Trials on a minibinder for a Gilliamella antitermination protein

A histidine supplied the only aromatic side chain at the binding site, a mostly helical surface where leucines and isoleucines lay among polar and charged residues. The target was an antitermination protein from Gilliamella, possibly a single domain of it, and the binder was a helical miniprotein of 66 residues. Nothing was tested at the bench: all structures and outcomes here were computed.

Target sequence: MLLEYAITMVDPKSVNLLFTASTTKGQFTKSDVMVSLGILQSRCPFGLSLILAKYQKDKSSRERALSILKQECSASIPYHVRKTASKKLNLVIHTLCNLVINDYSRTADTVILPCRCRGRGLVNGNVCTRCHGNGIRRISSVKIYNLMIGILDIEKTAWVRYWKPFYDELISKCEAAESEAAKEFKKITD

Starting binder: NREDRRLQRALNALDYLLNLNFPDHDGRLRERFDRRVERFRRQWRQGKKSIEEARDAILKFLEELQ

Predicted complex (target, then binder):
């Protein structure tokens, strides 16, 4: 079962009229999906928290994902980023991680800036090269830079060389965590 | 003018930060933030503080909320 579909099935804020048709007879009830998600929470807490924040808009899961991402951000922050942030380091980590989770959590039905593939993720049957199947564009480097220079003095060359690549690495950590959670959920539900 | 636009850009970034980092902030927090912004505008106009000094004071206020 696809994890994205499973979390929609069990969403307490939705009327689940569409989920009755997707369950294979005798394989997965809503109760079975909830047990499997409980197991997944123990195995992949970051990835599941991100997916719940993204597809259920669950605030407590978003806060859990933010806490985990801030720990990973602190552990991997490049020297040049840490040095520029200086005594504002905790604010910088918090701000970058909030931006990353907001950027990661965007879906085609909730975004202001859809990808050129119009949210389909495919162009002529191939994976869209702009969104890589997500159906949306990431927040532009210019927009993120303009926010950050409102709180720090960051040179454009340092932004391109150190800051933006680090931001992209944090996005990749979120995508990797989602992918691992999705793979683990398939194992649990097989 | 150029300095006024630079000031407004800094204040817009700080407003965005409040909304980004405290998306569920209540009216009391909003009022406290707005008072600090108004204090900064006044001090900058009087030549008592630079844009950077007032920005840093408001950022410190936001850090204390975390």
């Amino acid at each position: 079962m696809l994890l994205e579909y499973a979390i929609t099935m069990v969403d307490p804020k939705s009327v689940n009229l569409l989920f009755t048709a997707s369950t294979t007879k005798g394989q997965f009830t809503k109760s079975d999906v909830m047990v499997s998600l409980g197991i997944l929470q123990s195995r992949c807490p970051f990835g599941l928290s991100l997916i719940l924040a993204k597809y259920q808009k669950d605030k407590s899961s978003r806060e859990r994902a933010l806490s985990i991402l801030k720990q990973e951000c602190s552990a991997s922050i490049p020297y040049h980023v840490r040095k520029t942030a200086s005594k504002k380091l905790n604010l910088v980590i918090h701000t970058l991680c909030n931006l990353v989770i907001n950027d990661y959590s965007r879906t085609a039905d909730t975004v202001i800036l859809p990808c050129r593939c119009r949210g389909r993720g495919l162009v002529n049957g191939n994976v869209c090269t702009r969104c890589h199947g997500n159906g949306i564009r990431r927040i532009s480097s210019v927009k993120i830079y303009n926010l950050m220079i409102g709180i720090l003095d960051i040179e454009k060359t340092a932004w391109v060389r150190y800051w933006k690549p680090f931001y992209d690495e944090l996005i990749s950590k979120c995508e990797a965590a989602e992918s691992e959670a999705a793979k683990e959920f398939k194992k649990i539900t097989d | 003018n150029r300095e006024d636009r630079r000031l407004q850009r800094a204040l817009n970034a700080l407003d965005y930060l409040l909304n980004l980092n405290f998306p569920d902030h209540d009216g009391r927090l909003r009022e406290r933030f707005d008072r600090r912004v108004e204090r900064f505008r006044r001090q900058w106009r009087q030549g008592k503080k630079s844009i950077e000094e007032a920005r840093d004071a408001i950022l410190k206020f936001l850090e204390e909320l975390q």

In the starting model, the binder's first helix laid Ala13, Tyr16, Leu17, Leu20 and Asn21 along the target, from Gly150 and Leu147 across to His94. Its third helix presented Arg55, Asp56 and Leu59 to the region of target Lys88, Leu91, Ile151 and Asp153. Two binder loop residues, Asp24 and Gln66, also made contact.

Trial 1. Carrying D24W, the binder was predicted to bind less well than the starting design. Binder Asp24 had formed a salt bridge from its loop to target Lys59, and the variant could not be placed reliably. Tryptophan removes the charge and adds a large ring. Either could have mattered, and the trial did not separate them.

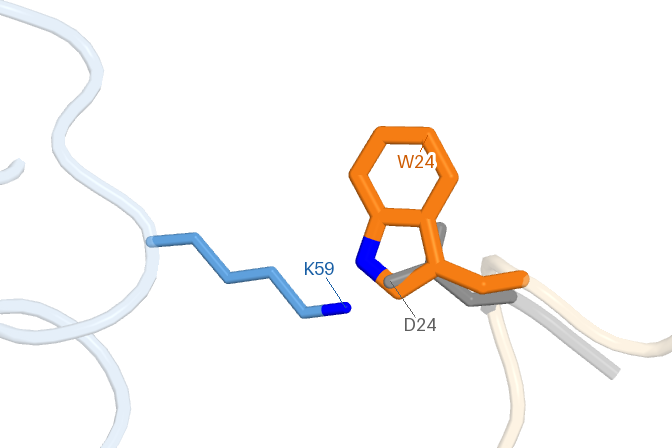
The D24W change beside target Lys59, with the old side chain in gray, the new one in orange and the target's residues in blue. In every panel, a dashed line is a polar contact in that particular model; the discussion ignores those that don't recur across predictions.

Trial 2. A13F with E63R was computed to be unfavorable for binding. Ala13, in the binder's first helix, had rested on target Gly150, while Glu63, in the third, only grazed target Lys87, Lys88 and Leu91. No dependable pose emerged. A phenyl ring may have crowded the close approach to the glycine, or arginine may have been repelled by the lysines.

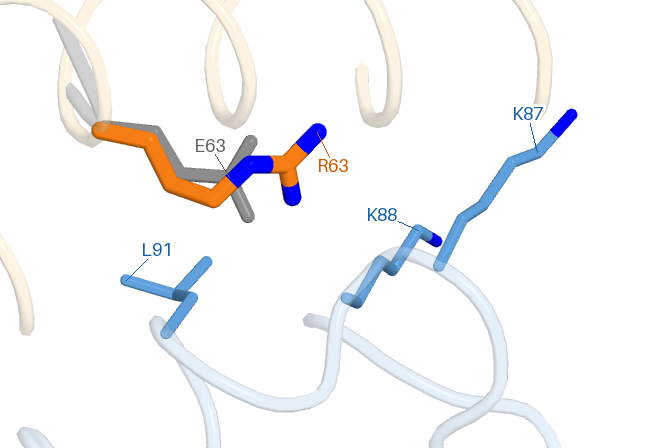
E63R near target Lys87, Lys88 and Leu91, with the variant laid onto the earlier design's pose.

Trial 3. Were the binder to take on L17Q, the expected result would be little change in binding. Leu17, in its first helix, had packed against target Thr95 and Ile151, and glutamine kept only the Ile151 contact. Its methylene groups may have stood in for part of the leucine. The starting design was retained.

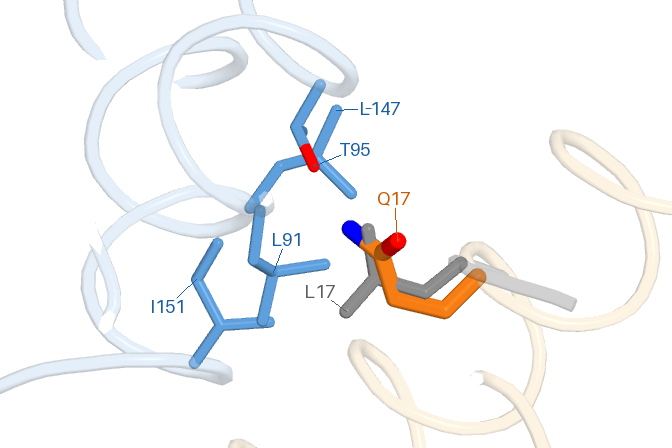
L17Q with target Leu91, Thr95, Leu147 and Ile151.

Trial 4. Swapped in together, A13S, Y16F, D24N and E63L left predicted binding about where it had been. In the binder, Ala13 had touched target Gly150, Tyr16 had lain on target Leu147, Asp24 had paired with target Lys59, and Glu63 had sat at the margin. The first three changes roughly preserve size, but the variant's placement was uncertain, so contacts could not explain the tie. None was kept.

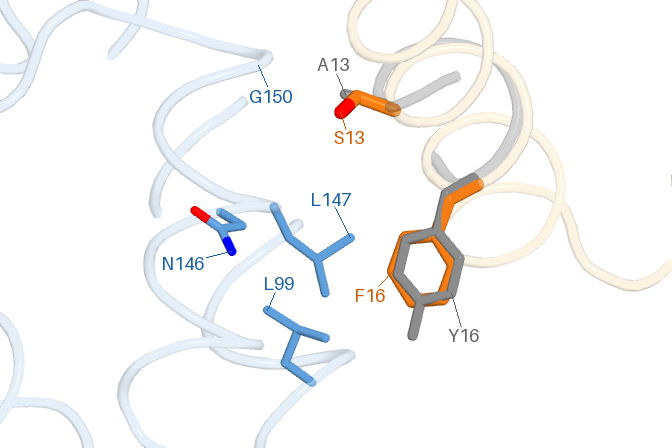
Y16F and A13S with target Leu99, Asn146, Leu147 and Gly150.

Trial 5. With L20K, the binder was modelled as weaker than the best design so far. Leu20, in its first helix, had packed against target Asn98 and Leu99, and the lysine variant found no reliable position. Burying a charged amine against a leucine is costly, which probably accounted for the loss.

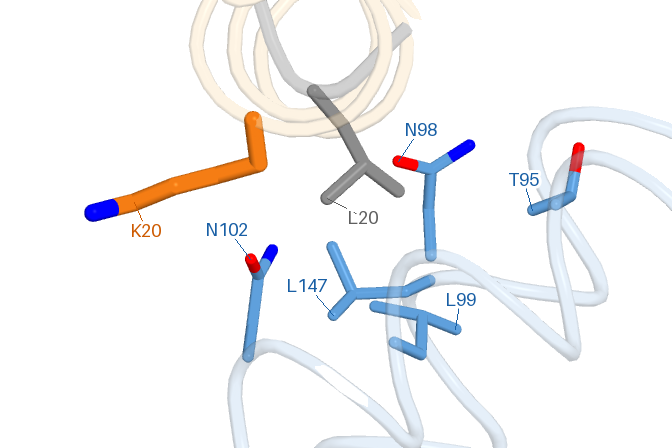
L20K with target Thr95, Asn98, Leu99, Asn102 and Leu147.

Trial 6. L17I had a favorable predicted effect on binding. Binder Leu17 had touched target Thr95 and Ile151, whereas isoleucine lay against Leu147 and Ile151. Since glutamine had roughly matched leucine here, the gain seemed to owe more to shape than to hydrophobicity alone, with the branch nearer the backbone fitting between two aliphatic side chains. L17I was carried forward.

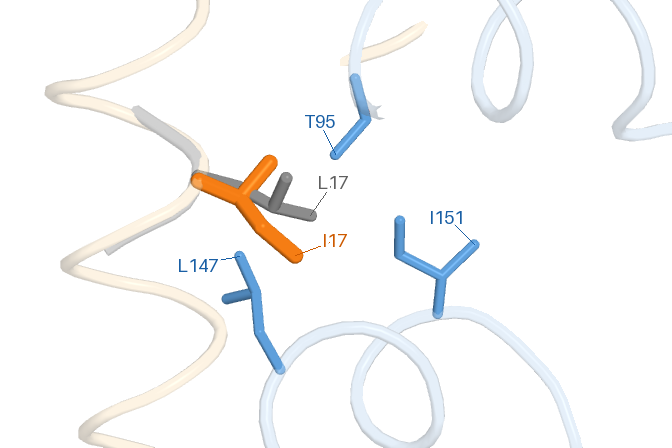
L17I with target Thr95, Leu147 and Ile151.

Trial 7. If the binder took on I17Y and E63K, a large loss of binding was expected. Its Ile17 had been seated on target Leu147 and Ile151, and its Glu63 had by now come to rest on target Leu91. The model could not settle on an arrangement for the variant. Tyrosine may have been too bulky, and lysine would bring positive charge toward a lysine-rich edge of the target, but the effects were not separable.

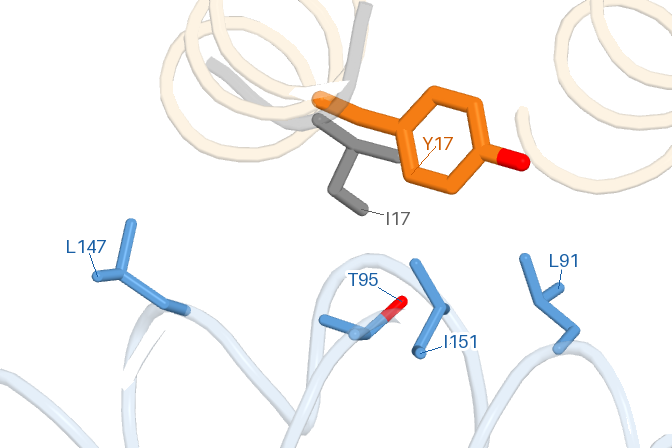
I17Y with target Leu91, Thr95, Leu147 and Ile151.

Trial 8. Introduced into the best design so far, Q66L greatly boosted predicted binding. Gln66, the binder's last residue, had packed on target His94. Leucine held that contact and also reached target Leu91. Replacing an amide with a nonpolar side chain probably let the end of the chain cover more hydrophobic surface. Q66L was kept.

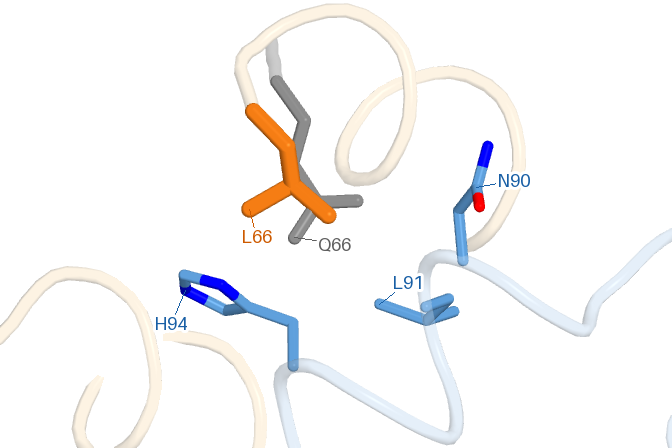
Q66L with target Asn90, Leu91 and His94.

Trial 9. Bearing N21D, R55G, D56M and L66I, the binder was predicted to be far weaker than the best design so far. It also sat differently. Binder residue 21 left target His94, Thr95 and Asn98 for a salt bridge with Arg106, and residue 66 moved from target Leu91 and His94 to Arg62 and Asn102. Binder Gly55 only brushed target Gly150 and Ile151, and Met56 lay on target Leu91. The salt bridges from binder Arg55 to target Asp153 and binder Asp56 to target Lys88 were gone, which may have freed the third helix to shift.

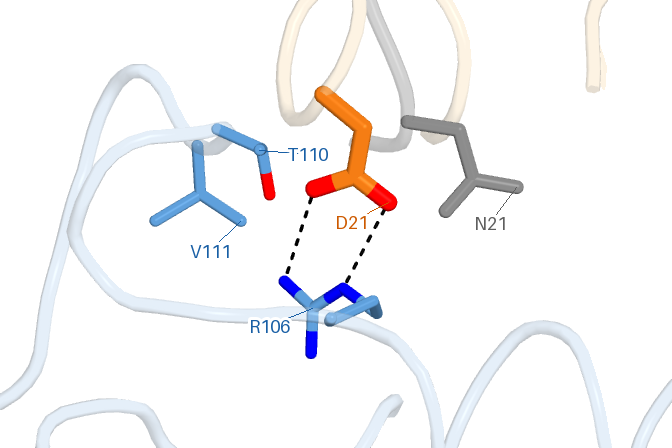
N21D near target Arg106, Thr110 and Val111, with the old binder laid onto the new pose.

Trial 10. N21D with L59V was computed to be highly favorable. Like the asparagine before it, binder Asp21 packed on target His94 and hydrogen-bonded to Thr95 and Asn98. It added packing on Thr95 and a backbone hydrogen bond with His94. In the third helix, Val59 kept target Ile151 and exchanged Leu91 for Lys88. Elsewhere, binder Ala13, Arg55 and Leu62 gained contacts with target Leu147, Leu152 and Leu91, respectively. The smaller valine may have let the helices settle closer while the carboxylate accepted hydrogen bonds, but neither change was tried alone. Both were carried forward.

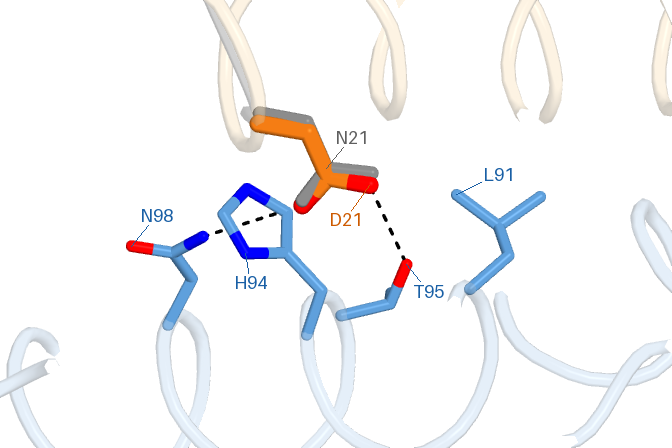
N21D with target Leu91, His94, Thr95 and Asn98.

Trial 11. Were K48Q added, essentially no change in binding would be expected. This binder loop position made no lasting contact with the target as either lysine or glutamine, consistent with an exposed spot that tolerated both. The change was not kept.

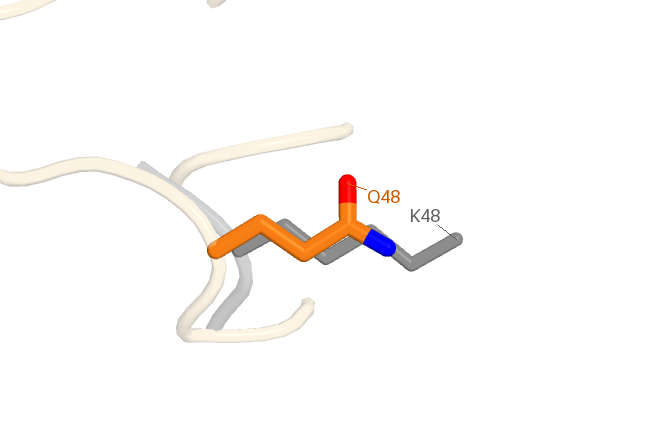
K48Q, with no target residue close enough to be drawn.

Trial 12. Placed in the best design so far, I17N and R55I severely impaired predicted binding. Binder Ile17 had packed on target Ile151. Binder Arg55, though close to the like charge of target Lys88, had lain along Gly150, Ile151 and Leu152 and formed a salt bridge with Asp153. The variant had no trustworthy pose. Asparagine is short and polar, and isoleucine lacks arginine's reach and charge, so both helices may have lost their hold around Ile151.

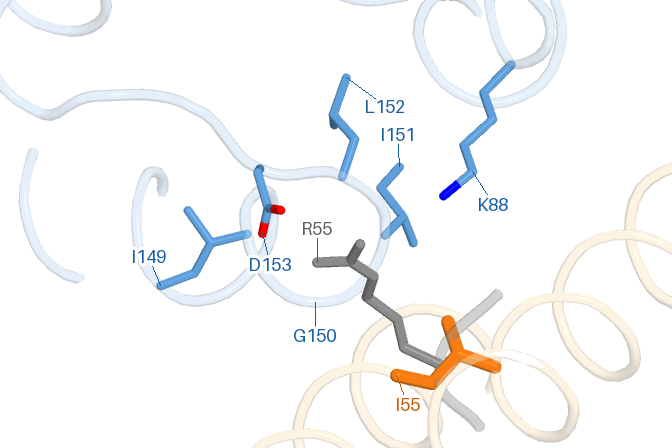
R55I with target Lys88, Ile149, Gly150, Ile151, Leu152 and Asp153.

Trial 13. Carrying A10I, N12R, G27P and A54V, the binder was predicted to bind better than the best design so far. None of these positions had touched the target consistently, and afterwards only Ile10 did so, skimming Ile149 and Gly150. Elsewhere, binder Arg6 gained a salt bridge with target Asp153, binder Ile17 reached target Thr95, and binder Arg55 hydrogen-bonded to the backbone of target Ile149. The benefit may have been indirect, through the binder's own fold, and could not be assigned to one change. All four were kept.

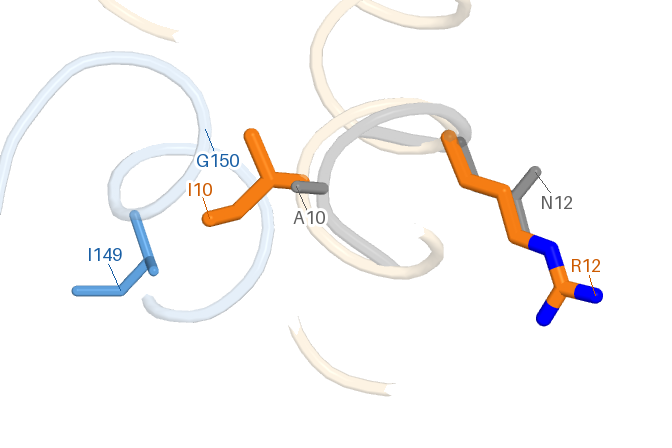
A10I and N12R with target Ile149 and Gly150.

Trial 14. D15Q with V59F was strongly unfavorable in the prediction. Binder position 15 stayed clear of the target. Binder Phe59 kept target Lys88 but touched Leu91 in place of Ile151. Binder Asp21 lost its contacts with target Thr95 and its backbone hydrogen bond with His94, although another hydrogen bond to His94 appeared and binder Leu20 reached target Asn102. The ring may have wedged the interface out of register, though an effect of D15Q was not excluded.

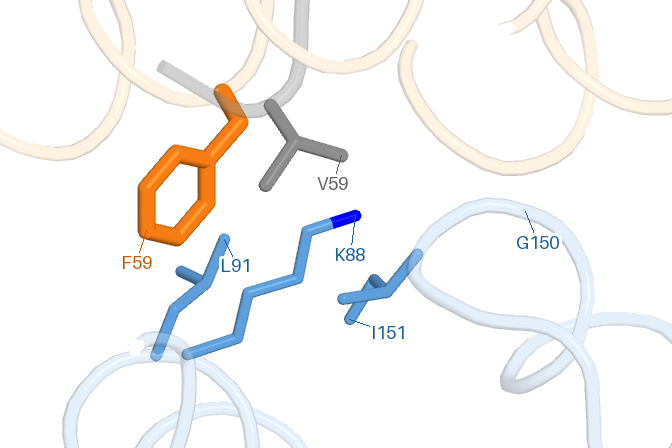
V59F with target Lys88, Leu91, Gly150 and Ile151.

Trial 15. Were the binder to adopt I17A, D24Q, R55M and E63W, the modelled result would be a large loss of binding. The pose changed. Binder residue 17 lost target Thr95 and Ile151, and residue 24 traded its salt bridge with target Lys59 for packing on Ile112. Binder Met55 lay on target Thr95 and Leu147, no longer paired with Asp153. Binder Trp63 left target Leu91 for Ala53, Lys57, Lys59, Arg62 and Asn102, and hydrogen-bonded to Ser105. These new contacts apparently did not make up for the original ones.

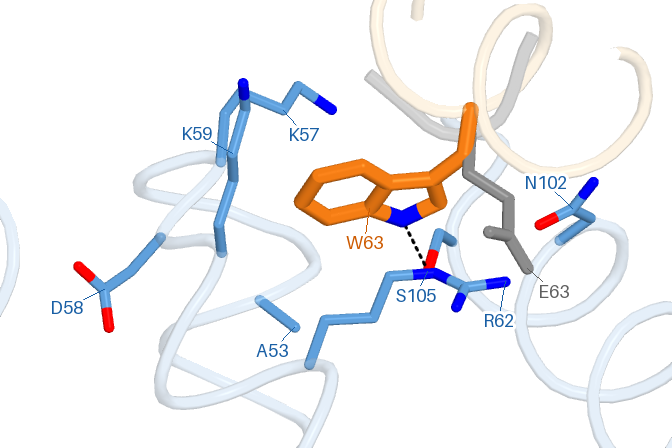
E63W near target Ala53, Lys57, Asp58, Lys59, Arg62, Asn102 and Ser105, with the old binder laid onto the new pose.

Trial 16. Swapped in alone, R55W sharply reduced predicted binding. Binder Arg55 had packed along target Gly150, Ile151 and Leu152 while bonding to the Ile149 backbone and Asp153. The tryptophan variant could not be positioned with confidence. A rigid, neutral ring probably could not replace a flexible chain with a charged tip, even though it removed the like charge near target Lys88.

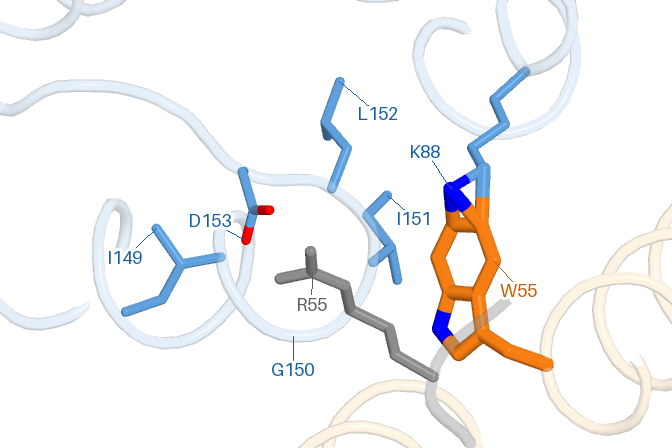
R55W with target Lys88, Ile149, Gly150, Ile151, Leu152 and Asp153.

Trial 17. With I10R, the binder's predicted affinity was about level with that of the best design so far. Binder Ile10 had only skimmed target Ile149 and Gly150, whereas arginine packed on Gly150 and formed a salt bridge with Asp153. However, binder Arg6 lost its own bridge to Asp153, and binder Arg55 lost its hydrogen bond to target Ile149. The new arginine seemed to replace interactions more than add to them, and it was not kept.

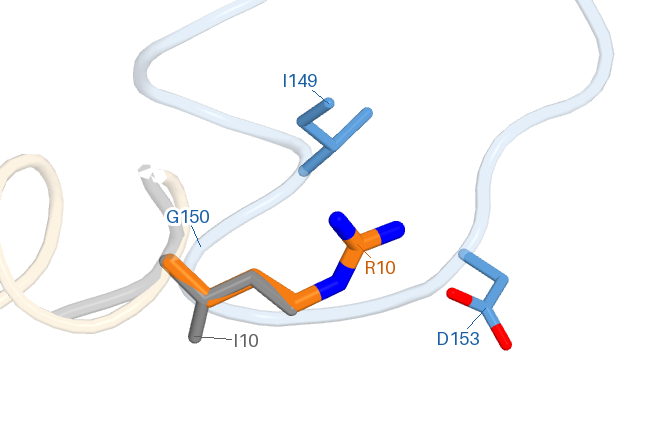
I10R with target Ile149, Gly150 and Asp153.

Trial 18. A13N, L14Y, R55Y and E63R together were computed to be very unfavorable. Binder Ala13, Leu14 and Glu63 had packed on target Leu147, Gly150 and Leu91, respectively, and binder Arg55 had spanned target Ile149 to Asp153. No credible placement was found. Losing the arginine may have been enough, as it was with R55W, but added bulk on the first helix or positive charge at position 63 could have contributed.

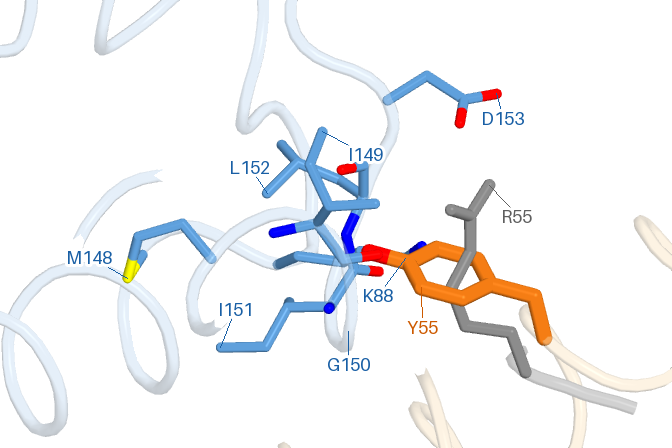
R55Y near target Lys88, Met148, Ile149, Gly150, Ile151, Leu152 and Asp153, with the variant laid onto the earlier design's pose.

The best design overall came from trial 13 and carried A10I, N12R, L17I, N21D, G27P, A54V, L59V and Q66L. It was predicted to bind far better than the starting design, and its interface was modelled with confidence.

Final binder: NREDRRLQRILRALDYILNLDFPDHDPRLRERFDRRVERFRRQWRQGKKSIEEVRDAIVKFLEELL

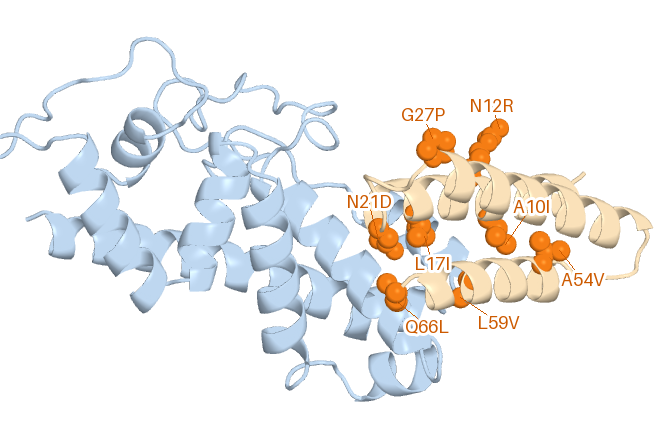
The whole final complex, with the target in pale blue, the binder in pale orange and the side chains that differ from the start as orange spheres.

The predictions favored compact aliphatic side chains over the target's nonpolar patches: isoleucine at binder position 17 against Ile151, leucine at 20 against Leu99, and leucine at 66 against Leu91 and His94. Aspartate at binder 21, bonded to target His94, Thr95 and Asn98, and valine at 59, on target Ile151, were favored as a pair. Around this core, the models favored keeping binder Arg55 stretched toward target Asp153, as every variant lacking it fared far worse. The best design also paired binder Asp24 and Asp56 with target Lys59 and Lys88, though the value of those charges was never isolated.

The predictions argued against lysine at binder 20 and tryptophan at 24 or 55. Less certainly, because these came with other changes, they argued against aromatic rings at 13, 17 or 59 and positive charge at 63. Another arginine aimed at target Asp153 brought no predicted gain.